Biochemist: A tyrosine on one of the target's strands lies among arginines, ringed by antibody loops. The target is a DUF7661 domain-containing protein from Gammaproteobacteria, and the binder is an antibody Fv.

The target sequence: MTDNTSVRLDVFGRRITVVQGSDRWQAYYTSGDGKRRPVDGLVIPANRSEAEMIRYVADICHEWASPSHSEVVVLSESGPREEH

The starting design: VH: EVQLVESGGGLVQPGGSLRLSCATSGFDFSRGSMSWVRQPPGKALEWLGFITPELEGSTTEYSASVKGRFSISRDNSQSILYLQMNTLRAEDSATYYCARNSIGNKSFKYWGQGTSVTVSS VL: DIVMTQSPSSLAVSAGEKVTMSCKSSQSLLHDENEFNWLAWYQQKPGQSPKLLIYWASDRASGVPDRFTGSGSGTDFTLTINGVQAEDLAVYYCKQSYNGQTFGGGTKLELK

The predicted pose of the binder on its target:
């Protein structure tokens, strides 16, 4: 309930953290300085599973892709929600 | 094909008001962040502000030079971006461009052709 | 406020030459963990709207010829045109988007 799912992604070479909220997944550029910078225009519907969210991110951010950075890769495990 | 077409420019007296329009087509306007940028004759480009998509709350941010005098709005049903300019000054004379923000990098891939505003007595 | 300084203000070249131009910011534009910079380059030909060339300091926008290369990090950035063509004659602007958005003053590229 209070354990928000947070997933670190490598999105075609860019490190992004997505956090599941009540209205949507919120995407931020991963940062070590505590400063949150949202990924402008990356609007992810709340009712996406983690796998669906990753595919959505890949689709929206497809112009970021390059031959050396052709995939979206999970860098950290999402925190488990309460066991179902 | 993406198109952005500004209109509404013209001659206006200092202290006056003017509303610019940016008609768009060829993309899903409701999902794009949009910016206004101006360029005085013979001078550099100046970003004025932007407005986020509806799902991000249609929030706005303005440069210090225009904050409090200009406001940005959007009509998603007609795919039109607006710039309301109030309390105009001579230094607001410029060509005004609308631009679509690219996803995530705040760059402007698509620009209109511009509309000219002249503020003089 | 972040100040963007471009140099030189103008330069003249012959077709086929390699050109470099500088853009310096008063603060670092580096996103610390992602190792990209909040810096873009735009081309504006006479009488035309600006055109995006480079974003994140070094990523070429789609449709931009590979003779255009962006480089640099932090506070010092360079746009390189490798083999200038007649259609490249324009004013080039850098822009930061780290905090607000600020264009540089431009570098005008002219034909000798």
């Amino acid at each position: 309930m209070t354990d928000n799912t947070s997933v670190r992604l490598d999105v075609f070479g860019r490190r992004i953290t997505v956090v599941q909220g009540s209205d949507r997944w919120q995407a931020y550029y991963t940062s070590g300085d505590g400063k949150r910078r949202p990924v402008d225009g990356l609007v992810i519907p709340a009712n996406r599973s983690e796998a669906e969210m990753i595919r959505y991110v890949a689709d929206i951010c497809h112009e970021w892709a390059s031959p050396s950075h052709s995939e979206v890769v999970v860098l950290s495990e999402s925190g488990p929600r309460e066991e179902h | 094909e993406v198109q952005l077409v500004e209109s509404g420019g013209g001659l206006v007296q200092p202290g006056g008001s003017l509303r610019l329009s940016c008609a768009t087509s060829g993309f899903d306007f409701s999902r794009g962040s949009m910016s206004w940028v101006r360029q005085p004759p013979g001078k550099a480009l100046e970003w004025l502000g932007f407005i986020t998509p509806e799902l991000e709350g249609s929030t706005t941010e303005y440069s210090a030079s225009v904050k409090g005098r200009f406001s940005i709005s959007r009509d998603n049903s007609q795919s039109i971006l607006y710039l309301q300019m109030n309390t105009l000054r001579a230094e607001d004379s410029a060509t005004y461009y609308c631009a679509r923000n690219s996803i995530g990098n705040k760059s402007f891939k698509y620009w209109g052709q511009g509309t000219s505003v002249t503020v003089s007595s | 406020d972040i100040v963007m300084t471009q140099s030189p203000s103008s330069l003249a070249v012959s077709a086929g030459e390699k050109v470099t131009m500088s853009c310096k910011s008063s603060q670092s534009l580096l996103h610390d963990e992602n190792e990209f910079n909040w810096l873009a380059w735009y081309q504006q030909k006479p009488g035309q709207s600006p055109k995006l060339l480079i974003y994140w300091a070094s990523d070429r926008a789609s449709g931009v010829p590979d003779r255009f290369t962006g480089s640099g990090s932090g506070t010092d950035f360079t746009l390189t045109i490798n083999g200038v063509q007649a259609e490249d004659l324009a004013v080039y602007y850098c822009k930061q988007s780290y905090n607000g958005q600020t264009f540089g003053g431009g570098t005008k590229l002219e034909l000798k």

Structural biologist: That tyrosine is Y29. Numbering runs sequentially along each chain. I call binder residues heavy or light, and all others are the target's. Every structure and binding effect here is computed, not measured. Each round is compared with the best design so far.

Biochemist: Is heavy E56V, in CDR-H2, a gain, a loss or neutral?

Structural biologist: A predicted loss. The glutamate sits near the like-charged D40, but it also hydrogen-bonds to the G41 backbone and rests against V43. With valine, no reliable pose emerges. That hydrogen bond may be worth more than relief from the repulsion.

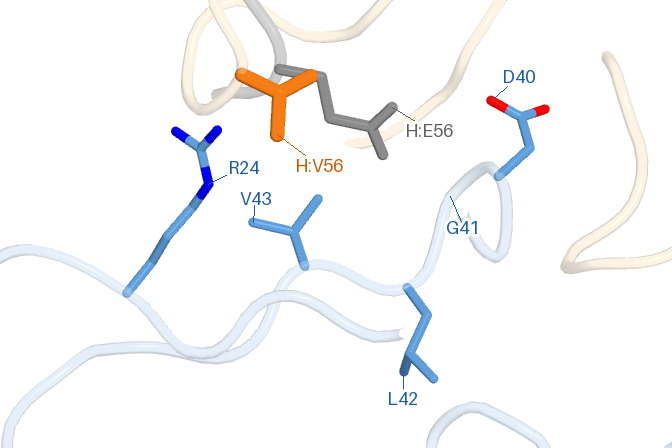
Heavy E56V near target D40, G41 and V43, with the old side chain gray, the new one orange and the target's residues blue. Only one of the repeated predictions is pictured each time, with dashes for its possible hydrogen bonds; only those that persist from model to model count as bonds in the text.

Biochemist: Does binding get better or worse with light W38R, in CDR-L1?

Structural biologist: Much worse, most likely. The tryptophan lies against Y29 and R37, and the arginine variant cannot be placed with confidence. It probably suffers from losing the ring and bringing positive charge beside R37.

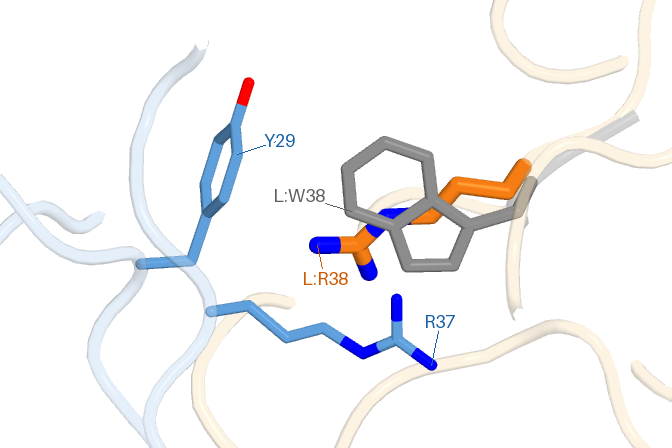
Light W38R laid onto the earlier design's pose, with target Y29 and R37.

Biochemist: Should light W38Y count as a gain?

Structural biologist: No, it is predicted to lose heavily. Again the pose is uncertain, so keeping a ring beside Y29 and R37 is not enough. Perhaps the hydroxyl has no room or no partner.

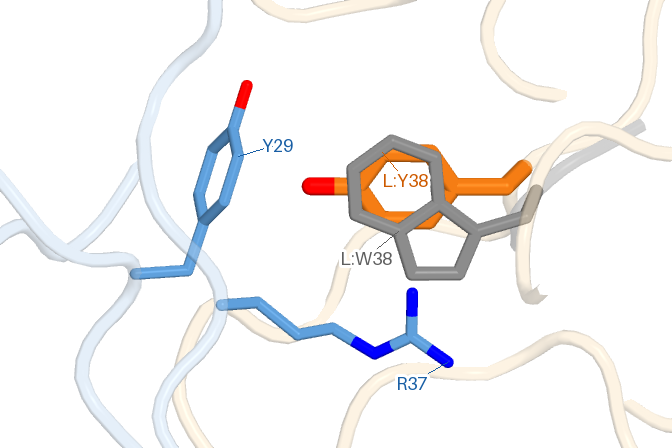
Light W38Y laid onto the earlier design's pose, with target Y29 and R37.

Biochemist: How would you label light W38F?

Structural biologist: A predicted gain, and it carries forward. Phenylalanine keeps both the Y29 and R37 contacts. Elsewhere, heavy K106 settles against D40 while heavy S33 loses its hydrogen bond there. A smaller, wholly nonpolar ring seems to fit best, which supports the suspicion about tyrosine's hydroxyl.

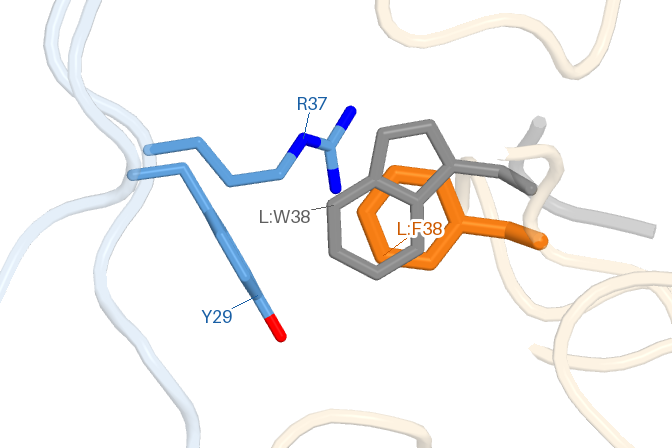
Light W38F with target Y29 and R37.

Biochemist: Is binding better or worse with light W56Y, in CDR-L2?

Structural biologist: Worse, most likely. Tryptophan touches both R14 and W64. Tyrosine keeps R14 and adds a hydrogen bond to Y29, but lets go of W64. New polar contacts elsewhere apparently cannot replace the broader ring's packing.

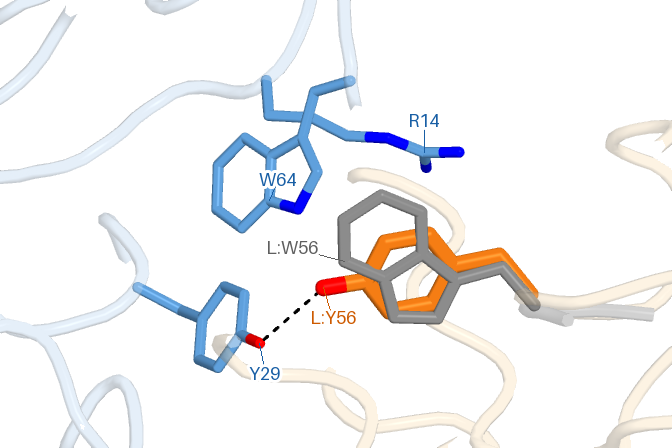
Light W56Y with target R14, Y29 and W64.

Biochemist: Does heavy G104A, in CDR-H3, gain binding?

Structural biologist: No, the prediction is a large loss. The glycine's backbone hydrogen-bonds to Y29 and to the D40 backbone, and alanine leaves no dependable pose. So close an approach probably has no room even for a methyl group.

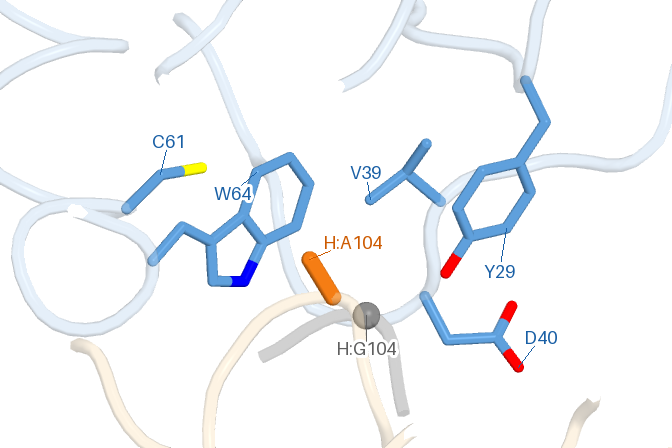
Heavy G104A with target Y29, V39, D40, C61 and W64.

Biochemist: Gain, loss or neutral for heavy R31Y + S33Y, in CDR-H1?

Structural biologist: A predicted loss. The arginine only grazes Y56 and I60 at this stage, and the serine grazes D40. The tyrosine at heavy 31 reaches V43 and the one at heavy 33 covers D40 and G41, but heavy E56 loses its bond to G41. The rings may crowd that neighbor, though neither swap can be blamed alone.

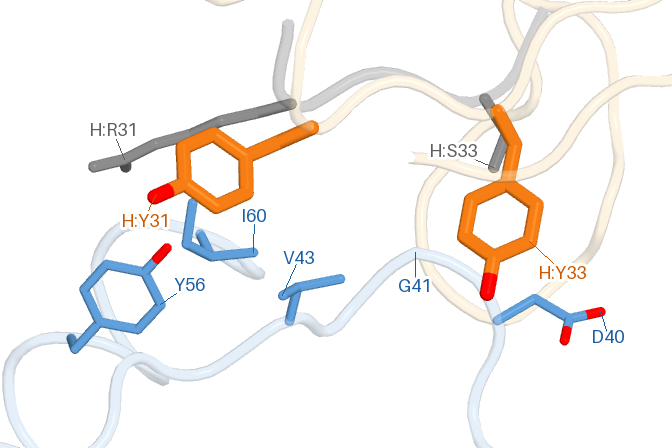
Heavy R31Y + S33Y with target D40, G41, V43, Y56 and I60.

Biochemist: Which way does binding move with light Y98I, in CDR-L3?

Structural biologist: Down, most likely. The tyrosine lies against R37 and hydrogen-bonds to it through its backbone, whereas isoleucine hardly reaches it. Light H31 also shifts from Y29 to R37. A flat ring probably suits arginine's planar tip better than a branched chain does.

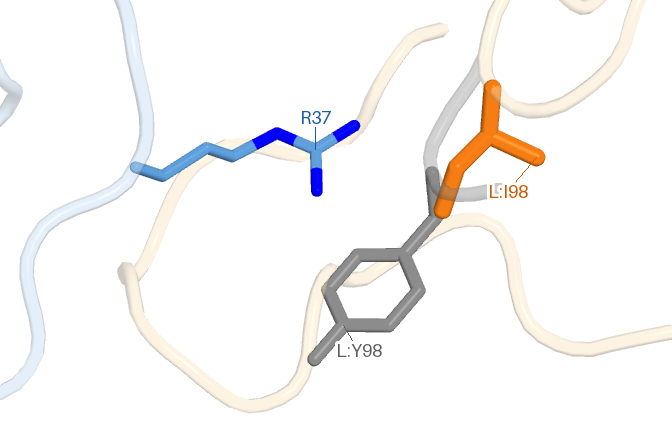
Light Y98I with target R37.

Biochemist: Should heavy I103P + light Y98W, in the two CDR3 loops, be considered a gain?

Structural biologist: Yes, a predicted gain, and both carry forward. Proline gives up isoleucine's contact with G41 but keeps the I60 packing and the backbone hydrogen bond to W64. Tryptophan preserves both interactions with R37, and heavy S102 gains a hydrogen bond to E63. Proline may stiffen the loop and tryptophan may cover R37 better, but the credit cannot be divided.

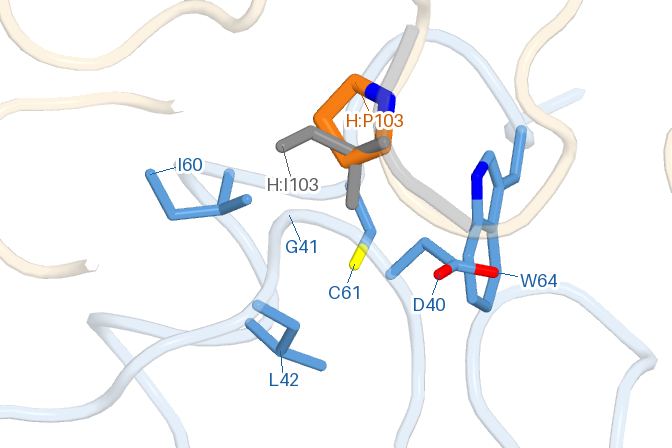
Heavy I103P with target D40, G41, I60 and W64.

Biochemist: What label does light H31Y, in CDR-L1, get?

Structural biologist: Neutral, as modelled, so histidine stays. Histidine touches Y29; tyrosine also reaches S31, K35 and R37, hydrogen-bonding to the backbones of the last two. But light W98 loses its packing against R37, so the rings may simply compete for it.

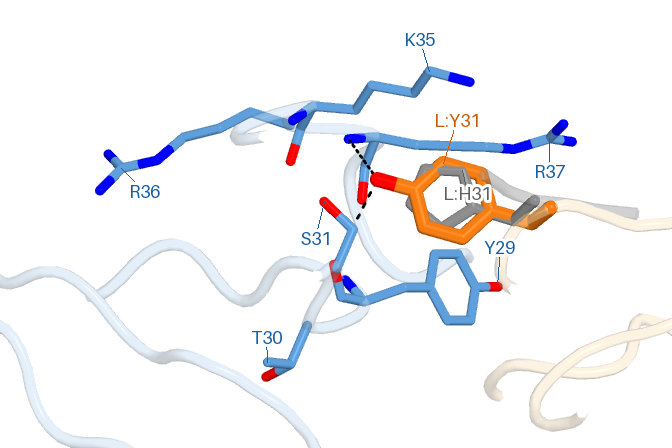
Light H31Y with target Y29, S31, K35 and R37.

Biochemist: Better or worse with light D59S, in CDR-L2?

Structural biologist: Most likely neither, and aspartate stays. Its salt bridge with R14 becomes a hydrogen bond from serine, which suggests the charge is dispensable here.

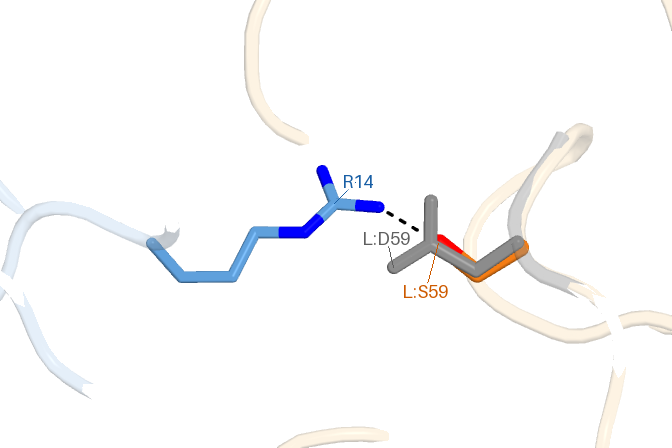
Light D59S with target R14.

Biochemist: Is light F36L, in CDR-L1, a gain?

Structural biologist: Yes, it gains predicted binding and joins the best design so far. Phenylalanine touches R14, I16 and Y29, and leucine keeps all but I16. Light H31 now reaches T30, S31 and R37, and some like-charge pairings disappear. The smaller side chain may let the loop settle more comfortably.

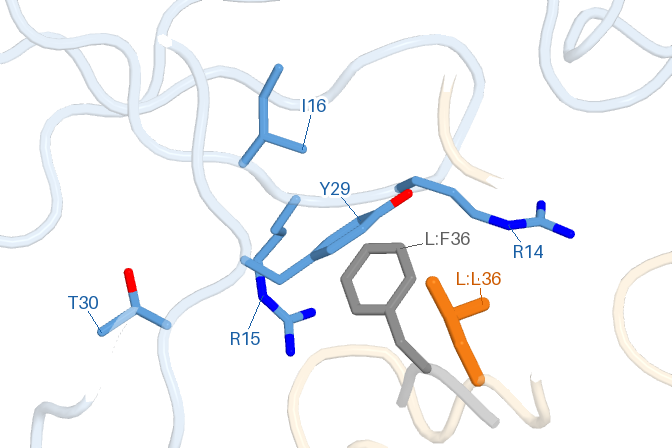
Light F36L with target R14, I16 and Y29.

Biochemist: How do you classify heavy R31F?

Structural biologist: A predicted loss. By now this arginine lies along Y56 and I60 and forms a salt bridge with the target's D59. Phenylalanine merely brushes G41 and Y56. This helix seems to suit a long side chain with a positive tip.

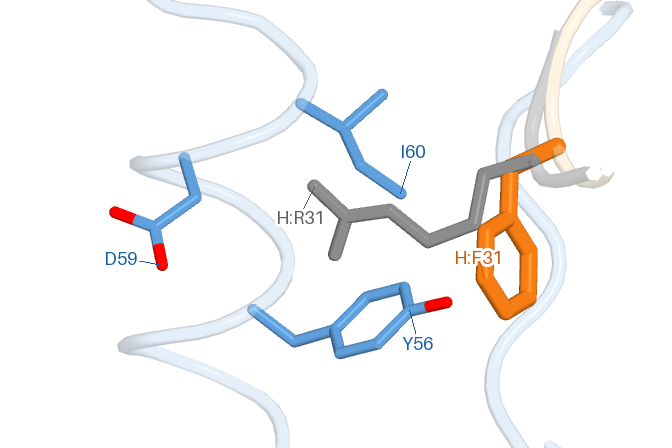
Heavy R31F with target Y56, D59 and I60.

Biochemist: Does light D59N help or hurt?

Structural biologist: It most likely hurts. Like serine, asparagine replaces the R14 salt bridge with a hydrogen bond, so that contact does not explain their different outcomes. Farther away, heavy K106 loses its salt bridge with D40 and heavy E56 comes near that same acid, which may contribute.

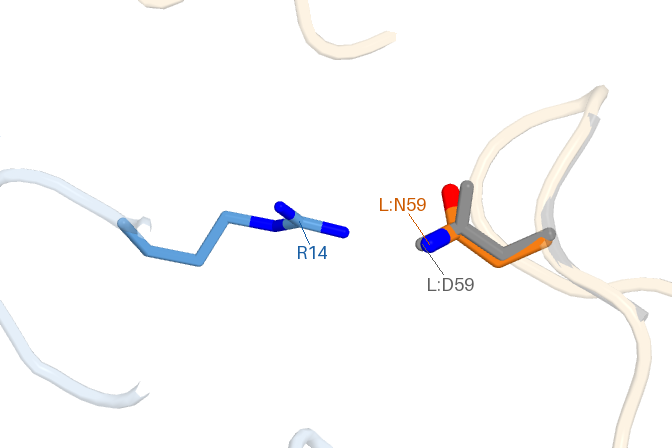
Light D59N with target R14.

Biochemist: Should heavy G104R count as a gain?

Structural biologist: No, predicted binding falls sharply. As with alanine, no trustworthy pose remains. The nearby D40 might attract an arginine, but the backbone bonds to Y29 and D40 appear to need glycine's small size or flexibility.

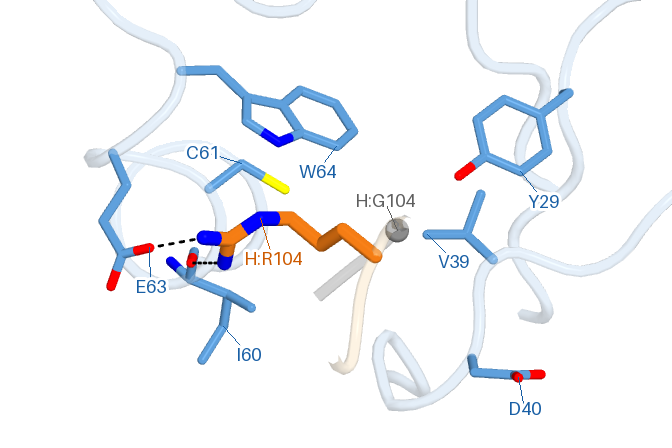
Heavy G104R with target Y29, D40, E63 and W64.

Biochemist: Gain, loss or neutral for light F38I?

Structural biologist: A large predicted loss. Phenylalanine rests on Y29, while isoleucine makes no lasting contact with the target, and the salt bridge from heavy K106 to D40 goes too. Being hydrophobic seems insufficient without a flat ring.

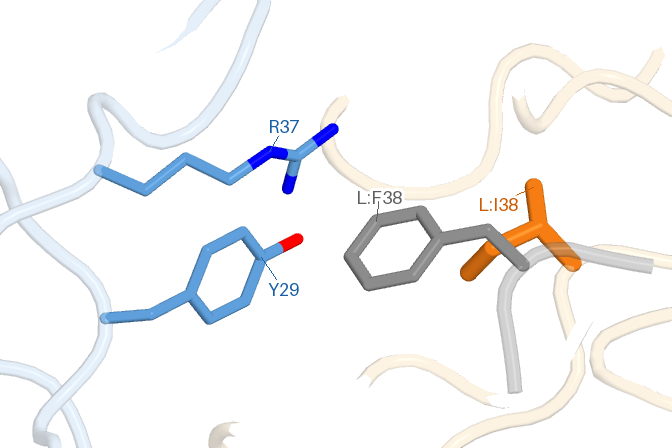
Light F38I with target Y29 and R37.

Biochemist: Is binding stronger or weaker with heavy R100A, at the base of CDR-H3?

Structural biologist: Weaker, most likely. Alanine cannot keep the arginine's salt bridge with E63, and heavy S102 loses its hydrogen bond there too. Heavy K109 pairs with E63 instead, apparently without making up the difference.

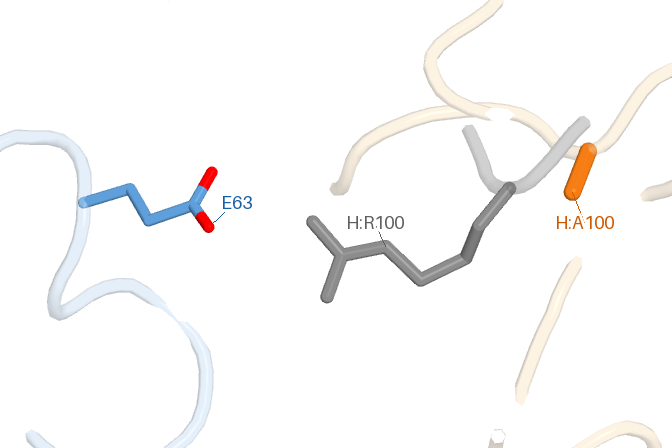
Heavy R100A with target E63.

Biochemist: Which design is best overall?

Structural biologist: The one carrying heavy I103P and light F36L + W38F + Y98W. It is predicted to bind far better than the start, with a confidently modelled interface.

Its sequence: VH: EVQLVESGGGLVQPGGSLRLSCATSGFDFSRGSMSWVRQPPGKALEWLGFITPELEGSTTEYSASVKGRFSISRDNSQSILYLQMNTLRAEDSATYYCARNSPGNKSFKYWGQGTSVTVSS VL: DIVMTQSPSSLAVSAGEKVTMSCKSSQSLLHDENELNFLAWYQQKPGQSPKLLIYWASDRASGVPDRFTGSGSGTDFTLTINGVQAEDLAVYYCKQSWNGQTFGGGTKLELK

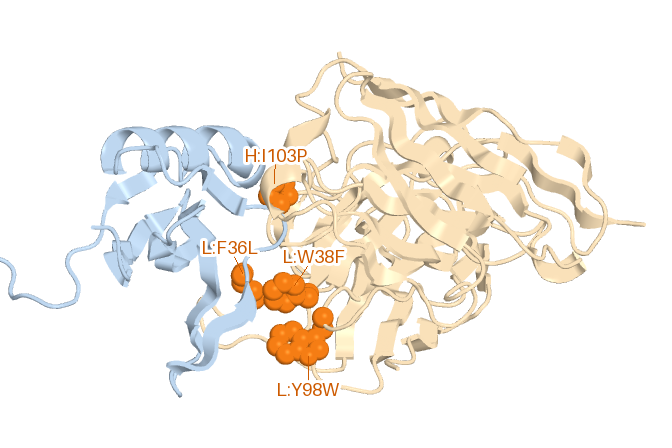
The final complex, with the target pale blue, the binder pale orange and the side chains that differ from the start as orange spheres.

Biochemist: What does this target want from a binder?

Structural biologist: Around Y29, the predictions favor glycine at heavy 104, phenylalanine at light 38 and leucine at light 36. They favor tryptophan at light 56 to span R14 and W64, and an aromatic ring at light 98 against R37, with tryptophan there accompanied by heavy P103 against I60. The target's acids D59, E63 and D40 pair with heavy R31, R100 and K106, while heavy E56 holds the G41 backbone. Opposite R14, light 59 takes aspartate or serine, but asparagine fares worse.

The predictions argue against any side chain at heavy 104, against tyrosine, arginine or isoleucine at light 38, and against trading those charged heavy-chain contacts for nonpolar ones. Extra contacts alone do not ensure a predicted gain, especially when they displace a neighbor's.